Antibody substitutions against a bacterial DUF3253 protein

An arginine sat in a loop just past the end of a helix, within reach of both a side chain and the backbone of an antibody's heavy chain. It belonged to the target, a bacterial DUF3253 domain-containing protein. All structures and binding effects described here were predicted by computer, and none was measured in a laboratory.

The target sequence: MSDAAIREAILAAAVARGADKSLCPSEVARALAPEDWRPLMGRVRREAIALAREGRIEVLRKGRPVDPGAEIRGVIRLRIRP

The starting antibody variable domains: VH: QVQLQQSGADLVRPGASVKLSCTASGFTIRLYAMHWVKQRPEQGLEWIGRIDLILGSTKYAPKFQDKATLTADTSSNTAYLQLSSLTSEDTAVYYCGRATQIDSWGQGTTLTVSS VL: DIVMTQSQKLMSTSVGDRVSITCKASQIVDKKVAWYQQKPGQSPKPLIYLASERATGVPDRFTGSGSGTDFTLTINNVQSDDLADYFCLQYNSPPGTFGAGTKLELK

This is the structural model for those sequences.
Amino acid sequence: MSDAAIREAILAAAVARGADKSLCPSEVARALAPEDWRPLMGRVRREAIALAREGRIEVLRKGRPVDPGAEIRGVIRLRIRP
Amino acid sequence: QVQLQQSGADLVRPGASVKLSCTASGFTIRLYAMHWVKQRPEQGLEWIGRIDLILGSTKYAPKFQDKATLTADTSSNTAYLQLSSLTSEDTAVYYCGRATQIDSWGQGTTLTVSS
Amino acid sequence: DIVMTQSQKLMSTSVGDRVSITCKASQIVDKKVAWYQQKPGQSPKPLIYLASERATGVPDRFTGSGSGTDFTLTINNVQSDDLADYFCLQYNSPPGTFGAGTKLELK
Repeated sequence: MSDAAIREAILAAAVARGADKSLCPSEVARALAPEDWRPLMGRVRREAIALAREGRIEVLRKGRPVDPGAEIRGVIRLRIRP
Repeated sequence: QVQLQQSGADLVRPGASVKLSCTASGFTIRLYAMHWVKQRPEQGLEWIGRIDLILGSTKYAPKFQDKATLTADTSSNTAYLQLSSLTSEDTAVYYCGRATQIDSWGQGTTLTVSS
Repeated sequence: DIVMTQSQKLMSTSVGDRVSITCKASQIVDKKVAWYQQKPGQSPKPLIYLASERATGVPDRFTGSGSGTDFTLTINNVQSDDLADYFCLQYNSPPGTFGAGTKLELK
């Protein structure tokens, strides 16, 4: 599983969800590896934060966008930035 | 290594159209928004627009809405900028860039519009 | 459109000095500001993104700061190789907009 494939999966899932809603990173991991998705969670999180630093998506905590350049701890959600 | 290779300098007449190219290596243009920027000595840098193949959308600065058309070809990993109805105001250096923060720039294409 | 204002068009300095180049946004852009260096006949070179994050390969004597509307690029221990134009970009809201640039020259 390449990082490019993970990046594409994040973007595809975020686009499908739309800009008015958010998704859990586990939705991406489950789409990539339905039978064994938990090992991908760290990589999905890392690639999602990279996309947020590029301004392509938002990383959310408790419904609010967070600074993607800061250390992000705890549960996150993802949302496309059209 | 990420690189953006742009087409060579061009000399064209007023009223014509031109299509500038930007070929990427080291990444696929499907996964990054591709941006175009115009540079003139007195007017500085002006964002033209961007094409986003994942979103399936193109956005233009209002100034360029009727001047520029952005397209891309994933099979050749190439983005294109078409400029129509050329005038002397279109004489400039044109850059392509990767991602919204423009983390990689092509070498630039000099376009000269002269009668 | 968000206007990015670089109030100084030209700055004269000496090798070893500390120089601060400012950029002010007409609206809040959070931290979505990038800085570029451009030398004559060359394409822009990324220096800073997210207001304060150095691009790959950029020496640590280049630092960026600011959030909201007021942003600063600081060059410590200026070298002769730093003679260039410097400009900011806001990428928070389309259309992305650039500052007019600050030319750094040696005394």

Numbering runs sequentially along each chain, rather than following an antibody scheme. That target arginine, Arg56, formed a salt bridge with heavy-chain Asp52. The heavy chain also covered a target helix bearing Ala4, Arg7, Glu8 and Leu11, while the light chain met target Arg53, Asp67 and Arg81. A script chose the substitutions, and each design was built on and compared with the running best, initially the starting antibody.

The first design combined heavy-chain Y32S + D52F with light-chain L50I, and the modelled interaction got much weaker. Heavy-chain Tyr32 had rested against target Arg7, Asp52 had paired with target Arg56, and light-chain Leu50 had leaned on target Arg53. The variant could not be placed reliably on the target. Losing a ring and a salt bridge together was plausibly costly, but no single substitution could be blamed.

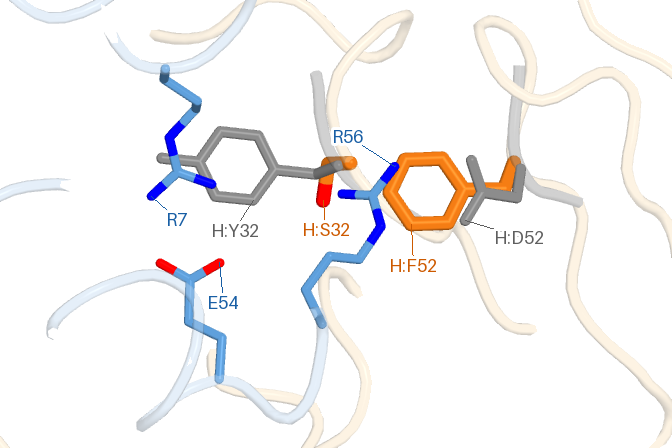
Heavy-chain Y32S + D52F overlaid on the earlier pose near target Arg7, Glu54 and Arg56, with old side chains gray, new ones orange and target residues blue. Each close-up shows one of several predicted models, with close polar atoms joined by dashes; the description keeps to bonds found in a majority of the models.

Light-chain E53L made the modelled interaction much stronger. The glutamate, in the second light-chain binding loop, had formed a salt bridge with target Arg53, and leucine lay against that arginine instead. Light-chain Tyr91 gained a hydrogen bond to the backbone of target Arg53, and light-chain Lys32 settled against target Gly55. Arginine has a hydrocarbon stem below its charged tip, and covering it may have been worth more than a charge pair competing with water. This design became the running best.

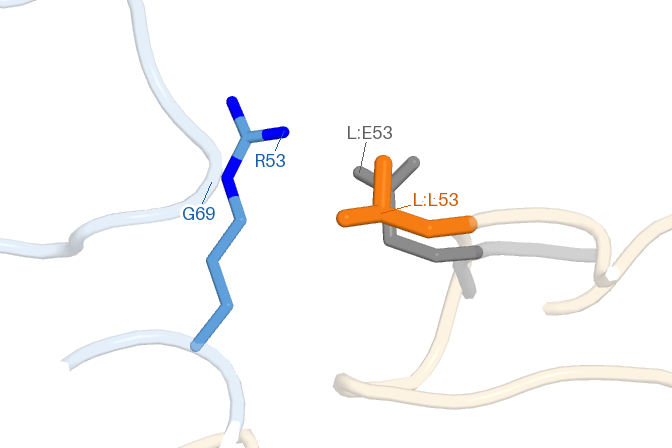
Light-chain E53L beside target Arg53 and Gly69.

With heavy-chain D52N + L55R and light-chain L53R, the modelled interaction weakened sharply. No dependable pose emerged. Asparagine removed the charge that had paired with target Arg56, while arginines replaced the leucines touching target Ile80 and Pro82 on one side and Arg53 on the other. All three changes made the antibody more positive, probably a poor match for an arginine-rich site.

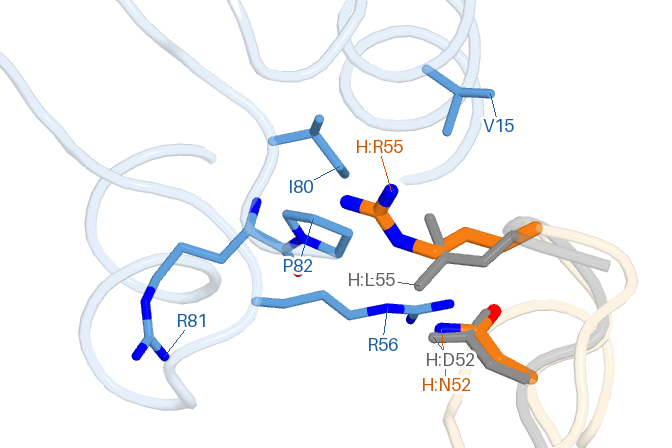
Heavy-chain D52N + L55R superimposed on the earlier pose, with target Val15, Arg56, Ile80, Arg81 and Pro82.

Heavy-chain L31A + Q101H with light-chain L53D also left the modelled interaction far weaker. Heavy-chain Leu31 had covered target Ala4, Arg7 and Glu8, with backbone hydrogen bonds to Arg7 and Arg56, and heavy-chain Gln101 had touched target Glu54. Alanine offered less surface, and aspartate put an acid back at light-chain position 53. The binding arrangement was too uncertain to show which change mattered.

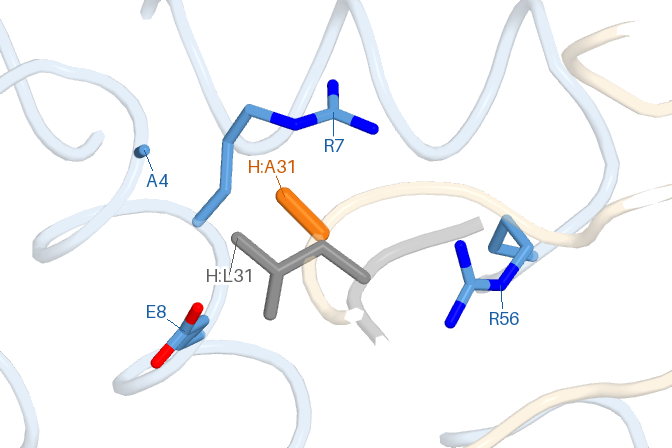
Heavy-chain L31A with target Ala4, Arg7, Glu8 and Arg56.

Next came light-chain K32A, which weakened the modelled interaction. The lysine had touched target Gly55 while sitting near the like charge of target Arg81. Alanine removed that possible repulsion but kept no consistent contact. Light-chain Leu50 also lost its contact with target Pro68, and light-chain Tyr91 lost its hydrogen bond. The long side chain apparently contributed more than its charge cost.

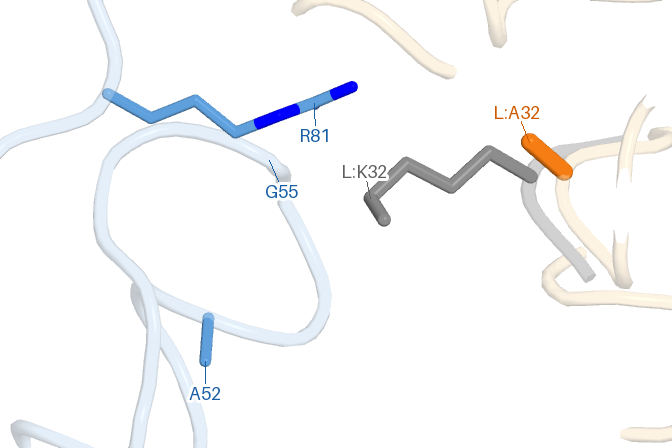
Light-chain K32A near target Ala52, Gly55 and Arg81.

Heavy-chain Y32G brought a large drop in the strength of the modelled interaction. Glycine removed the ring that had lain against target Arg7, and this change alone left the antibody without a credible pose. Aromatic faces suit arginine's flat, charged end, and glycine may also have loosened the first heavy-chain binding loop.

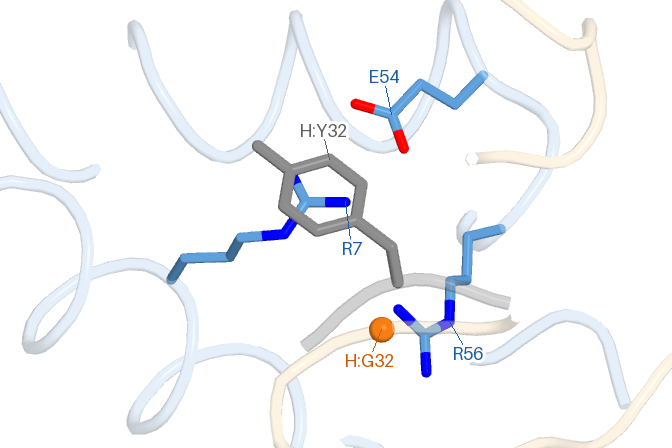
Heavy-chain Y32G mapped onto the earlier pose beside target Arg7, Glu54 and Arg56.

The modelled interaction got much weaker with heavy-chain L31M. Methionine still touched target Arg7 and Glu8 and kept the backbone hydrogen bond to Arg56, but it lost the Ala4 contact and the bond to Arg7. Light-chain Lys32 and Tyr91 lost their holds on target Gly55 and Arg53 as well. Both side chains are hydrophobic, so leucine's branched shape seemed to matter.

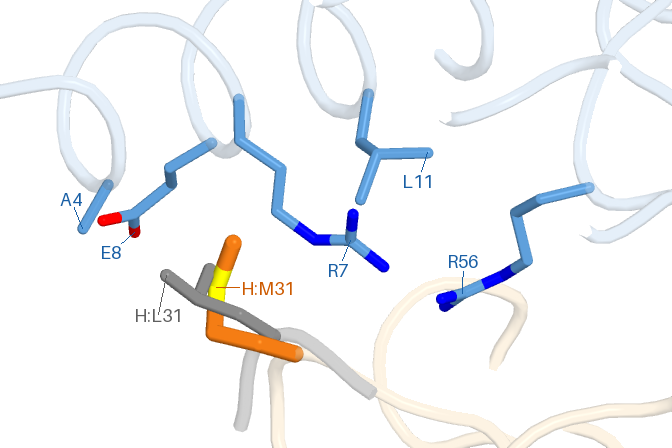
Heavy-chain L31M alongside target Ala4, Arg7, Glu8, Leu11 and Arg56.

On its own, heavy-chain L55R gave a weaker modelled interaction. Arginine preserved the contacts with target Ile80 and Pro82 and even added a hydrogen bond to the backbone of Arg81, so the contacts did not explain the decline. Putting a charge against a nonpolar patch may have been the cost. The drop was smaller than when heavy-chain D52N and light-chain L53R accompanied it, suggesting that one or both had added harm.

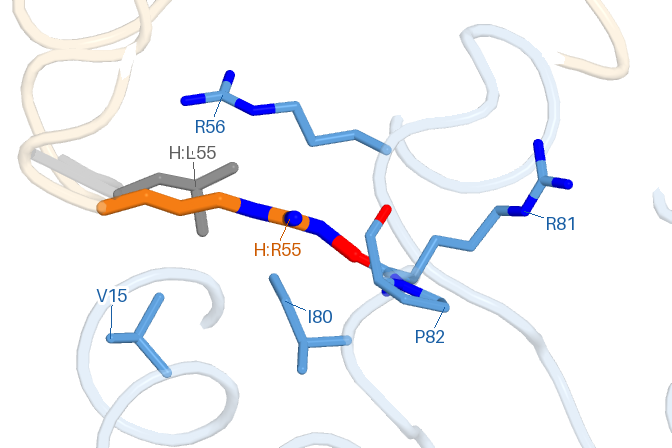
Heavy-chain L55R among target Val15, Arg56, Ile80, Arg81 and Pro82.

Heavy-chain L31Y + I54F with light-chain Y91H weakened the modelled interaction greatly. Phenylalanine extended the isoleucine's contact with target Leu11 to Ala12 and Val15, but the new tyrosine lay on Glu8 and Leu11, abandoning Ala4 and Arg7. Heavy-chain Tyr32 traded its close fit against target Arg7 for a hydrogen bond, and heavy-chain Arg30 lost its salt bridge to target Glu8. The histidine gave up the bond to target Arg53 and only grazed Arg81. The bulkier rings may have shifted the antibody along the helix, though their effects could not be separated from the histidine's.

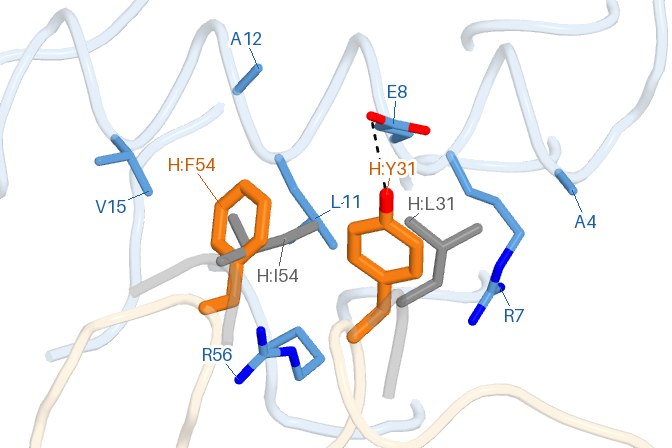
Heavy-chain L31Y + I54F with target Ala4, Arg7, Glu8, Leu11, Ala12, Val15 and Arg56.

A far weaker modelled interaction followed heavy-chain L31P with light-chain L50K + Y91N, and the pose was unresolved. Proline constrained a backbone that had hydrogen-bonded to the target. Lysine put a positive charge where leucine had met target Arg53 and Pro68, and asparagine replaced the tyrosine that had reached the Arg53 backbone. Any of these could have contributed.

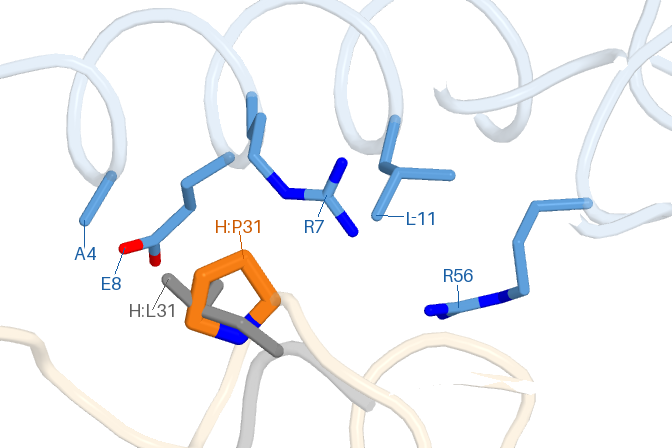
Heavy-chain L31P near target Ala4, Arg7, Glu8, Leu11 and Arg56.

Light-chain L53M made the modelled interaction weaker. Where leucine had fitted against target Arg53, methionine only brushed Arg53 and Gly69. Heavy-chain Tyr32 picked up target Glu54, but the light-chain Lys32 and Tyr91 contacts that had arrived with leucine disappeared. Hydrophobic character alone was apparently not enough here.

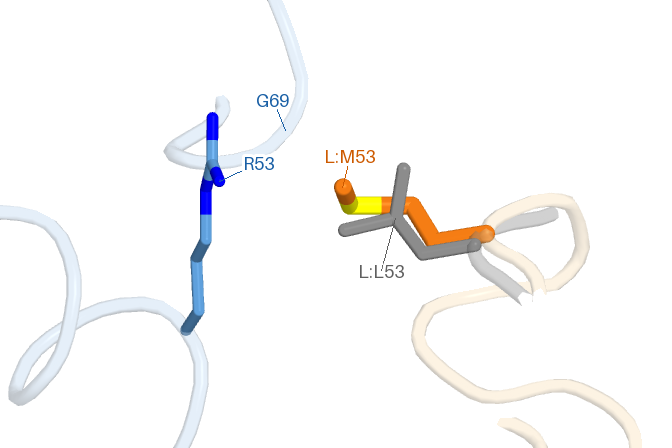
Light-chain L53M next to target Arg53 and Gly69.

With heavy-chain A33L, the modelled interaction got stronger. Alanine had scarcely reached target Arg56, whereas leucine pressed against it, probably filling spare room beside the salt bridge. Heavy-chain Thr100 gained contacts with target Glu54 and Gly55, and heavy-chain Leu55 exchanged target Ile80 for Val15. Heavy-chain Leu31 lost its hydrogen bond to Arg56, and light-chain Lys32 left Gly55. The substitution was carried forward alongside light-chain E53L as the running best.

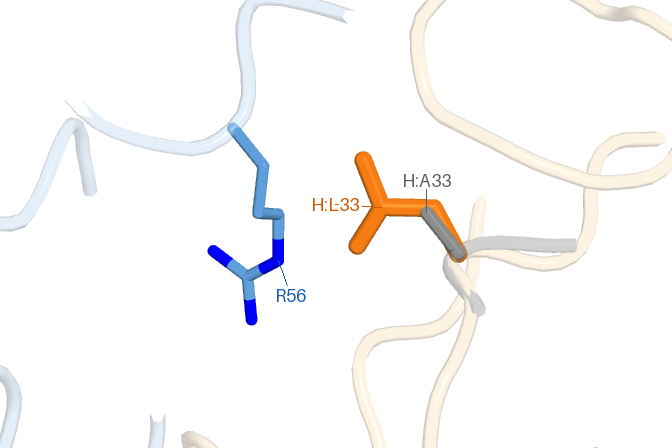
Heavy-chain A33L beside target Arg56.

Heavy-chain D52S + L55R with light-chain L53I produced a much weaker modelled interaction and no trustworthy pose. Serine could not form the salt bridge to target Arg56, arginine replaced a leucine now touching target Val15 and Pro82, and isoleucine changed the shape facing target Arg53. Only L55R had been tested alone, and on an earlier running best, so the shares of blame stayed unclear.

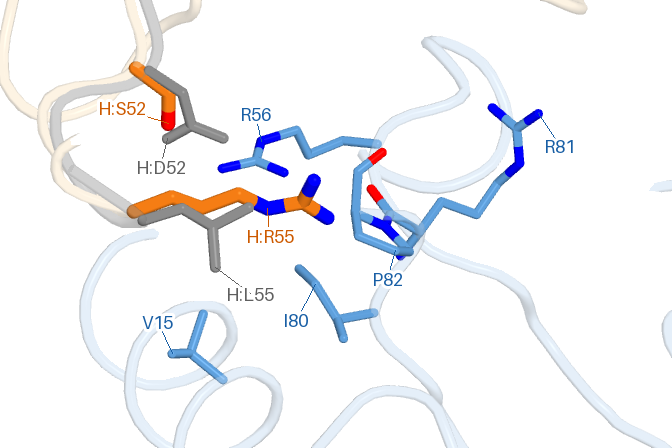
Heavy-chain D52S + L55R laid over the earlier pose, with target Val15, Arg56, Ile80, Arg81 and Pro82.

After heavy-chain D52P + T100A + Q101F, the modelled interaction was again far weaker. The design removed the acid facing target Arg56 and altered the third heavy-chain binding loop, where Thr100 and Gln101 had met target Glu54. Phenylalanine was probably a poor neighbour for that acid, but without a settled pose the cause remained open.

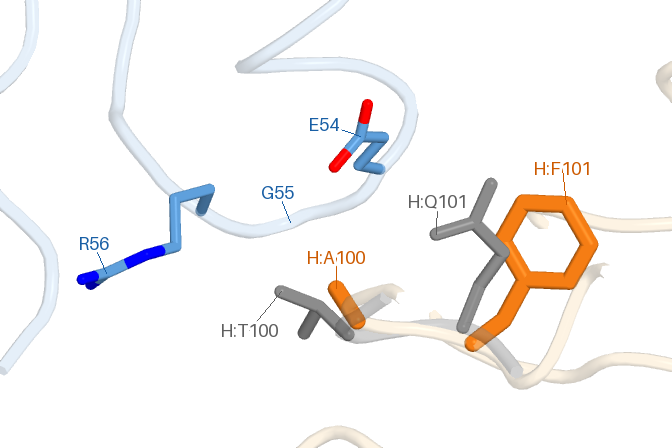
Heavy-chain T100A + Q101F placed on the earlier pose near target Glu54, Gly55 and Arg56.

Heavy-chain R30L with light-chain K32R + G96F strengthened the modelled interaction, and the design became the running best. Leucine gave up the salt bridge to target Glu8 and only skimmed that residue. Light-chain Arg32 lay against target Arg81, as the lysine by then did, and position 96 had no lasting target contact before or after. These contacts did not account for the gain. Arginines can stack despite their like charges, but no substitution could be credited individually.

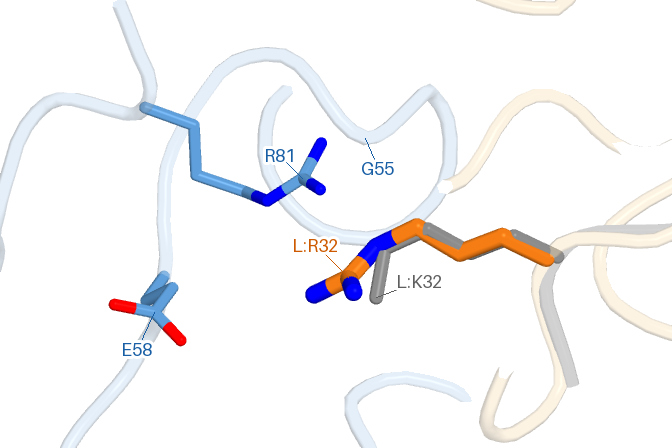
Light-chain K32R with target Gly55, Glu58 and Arg81.

Light-chain R32Q led to a weaker modelled interaction. Glutamine removed the like-charge pairing but made only glancing contact with target Gly55 and Arg81, and heavy-chain Leu55 lost target Pro82. Together with the alanine result, this suggested that the position favored a long, basic side chain, perhaps for its reach.

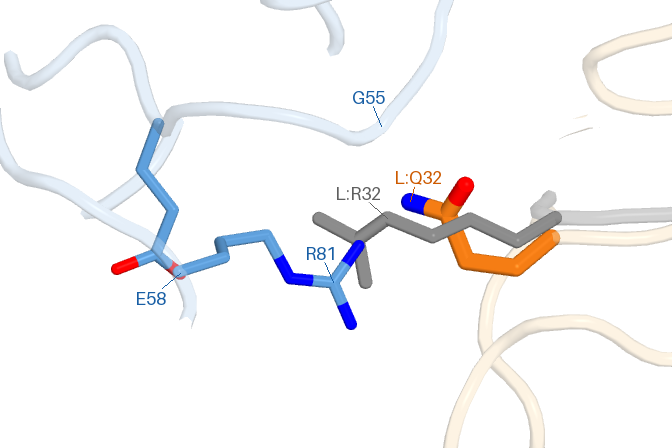
Light-chain R32Q near target Gly55, Glu58 and Arg81.

Heavy-chain Y32T weakened the modelled interaction substantially. Threonine made no sustained target contact, and neighbouring Leu31 lost both its side-chain contact and its backbone hydrogen bond with target Arg7. As with glycine, the result suggested that the tyrosine ring helped seat this loop on the helix.

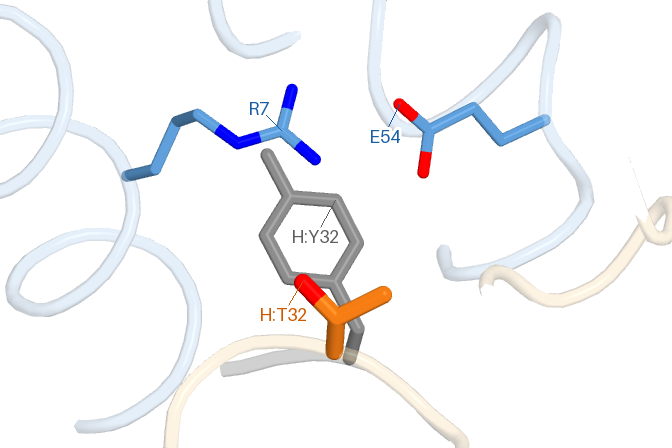
Heavy-chain Y32T beside target Arg7 and Glu54.

The best design overall carried heavy-chain R30L + A33L and light-chain K32R + E53L + G96F. Its pose was predicted with confidence, and its modelled interaction was much stronger than the starting antibody's.

Its sequence: VH: QVQLQQSGADLVRPGASVKLSCTASGFTILLYLMHWVKQRPEQGLEWIGRIDLILGSTKYAPKFQDKATLTADTSSNTAYLQLSSLTSEDTAVYYCGRATQIDSWGQGTTLTVSS VL: DIVMTQSQKLMSTSVGDRVSITCKASQIVDKRVAWYQQKPGQSPKPLIYLASLRATGVPDRFTGSGSGTDFTLTINNVQSDDLADYFCLQYNSPPFTFGAGTKLELK

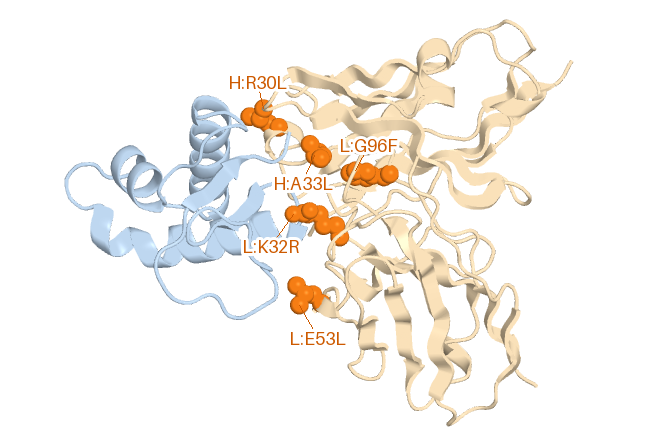
The whole final complex, with the target pale blue, the antibody pale orange and side chains that differ from the start as orange spheres.

The predictions favored a binder that fitted closely around this target's arginines. On the heavy chain, that meant branched Leu31 and aromatic Tyr32 against target Arg7, and Leu33 against target Arg56. Heavy-chain Asp52 supplied the salt bridge to Arg56, and every design lacking it fared poorly, although it was never changed alone. Heavy-chain Ile54 and Leu55 gave nonpolar cover to target Leu11, Val15 and Pro82, while Thr100 and Gln101 met target Glu54.

On the light chain, the predictions favored leucine at position 53, joining Tyr49 and Leu50 around target Arg53, and a long, basic residue at position 32 beside target Arg81. Light-chain Lys31 paired with target Asp67 and Asn92 hydrogen-bonded to target Arg81, though neither was varied. The predictions argued against small residues at position 32 of either chain, methionine for heavy-chain Leu31 or light-chain Leu53, and arginine at heavy-chain position 55. An added hydrogen bond or a relieved charge clash did not guarantee a stronger modelled interaction.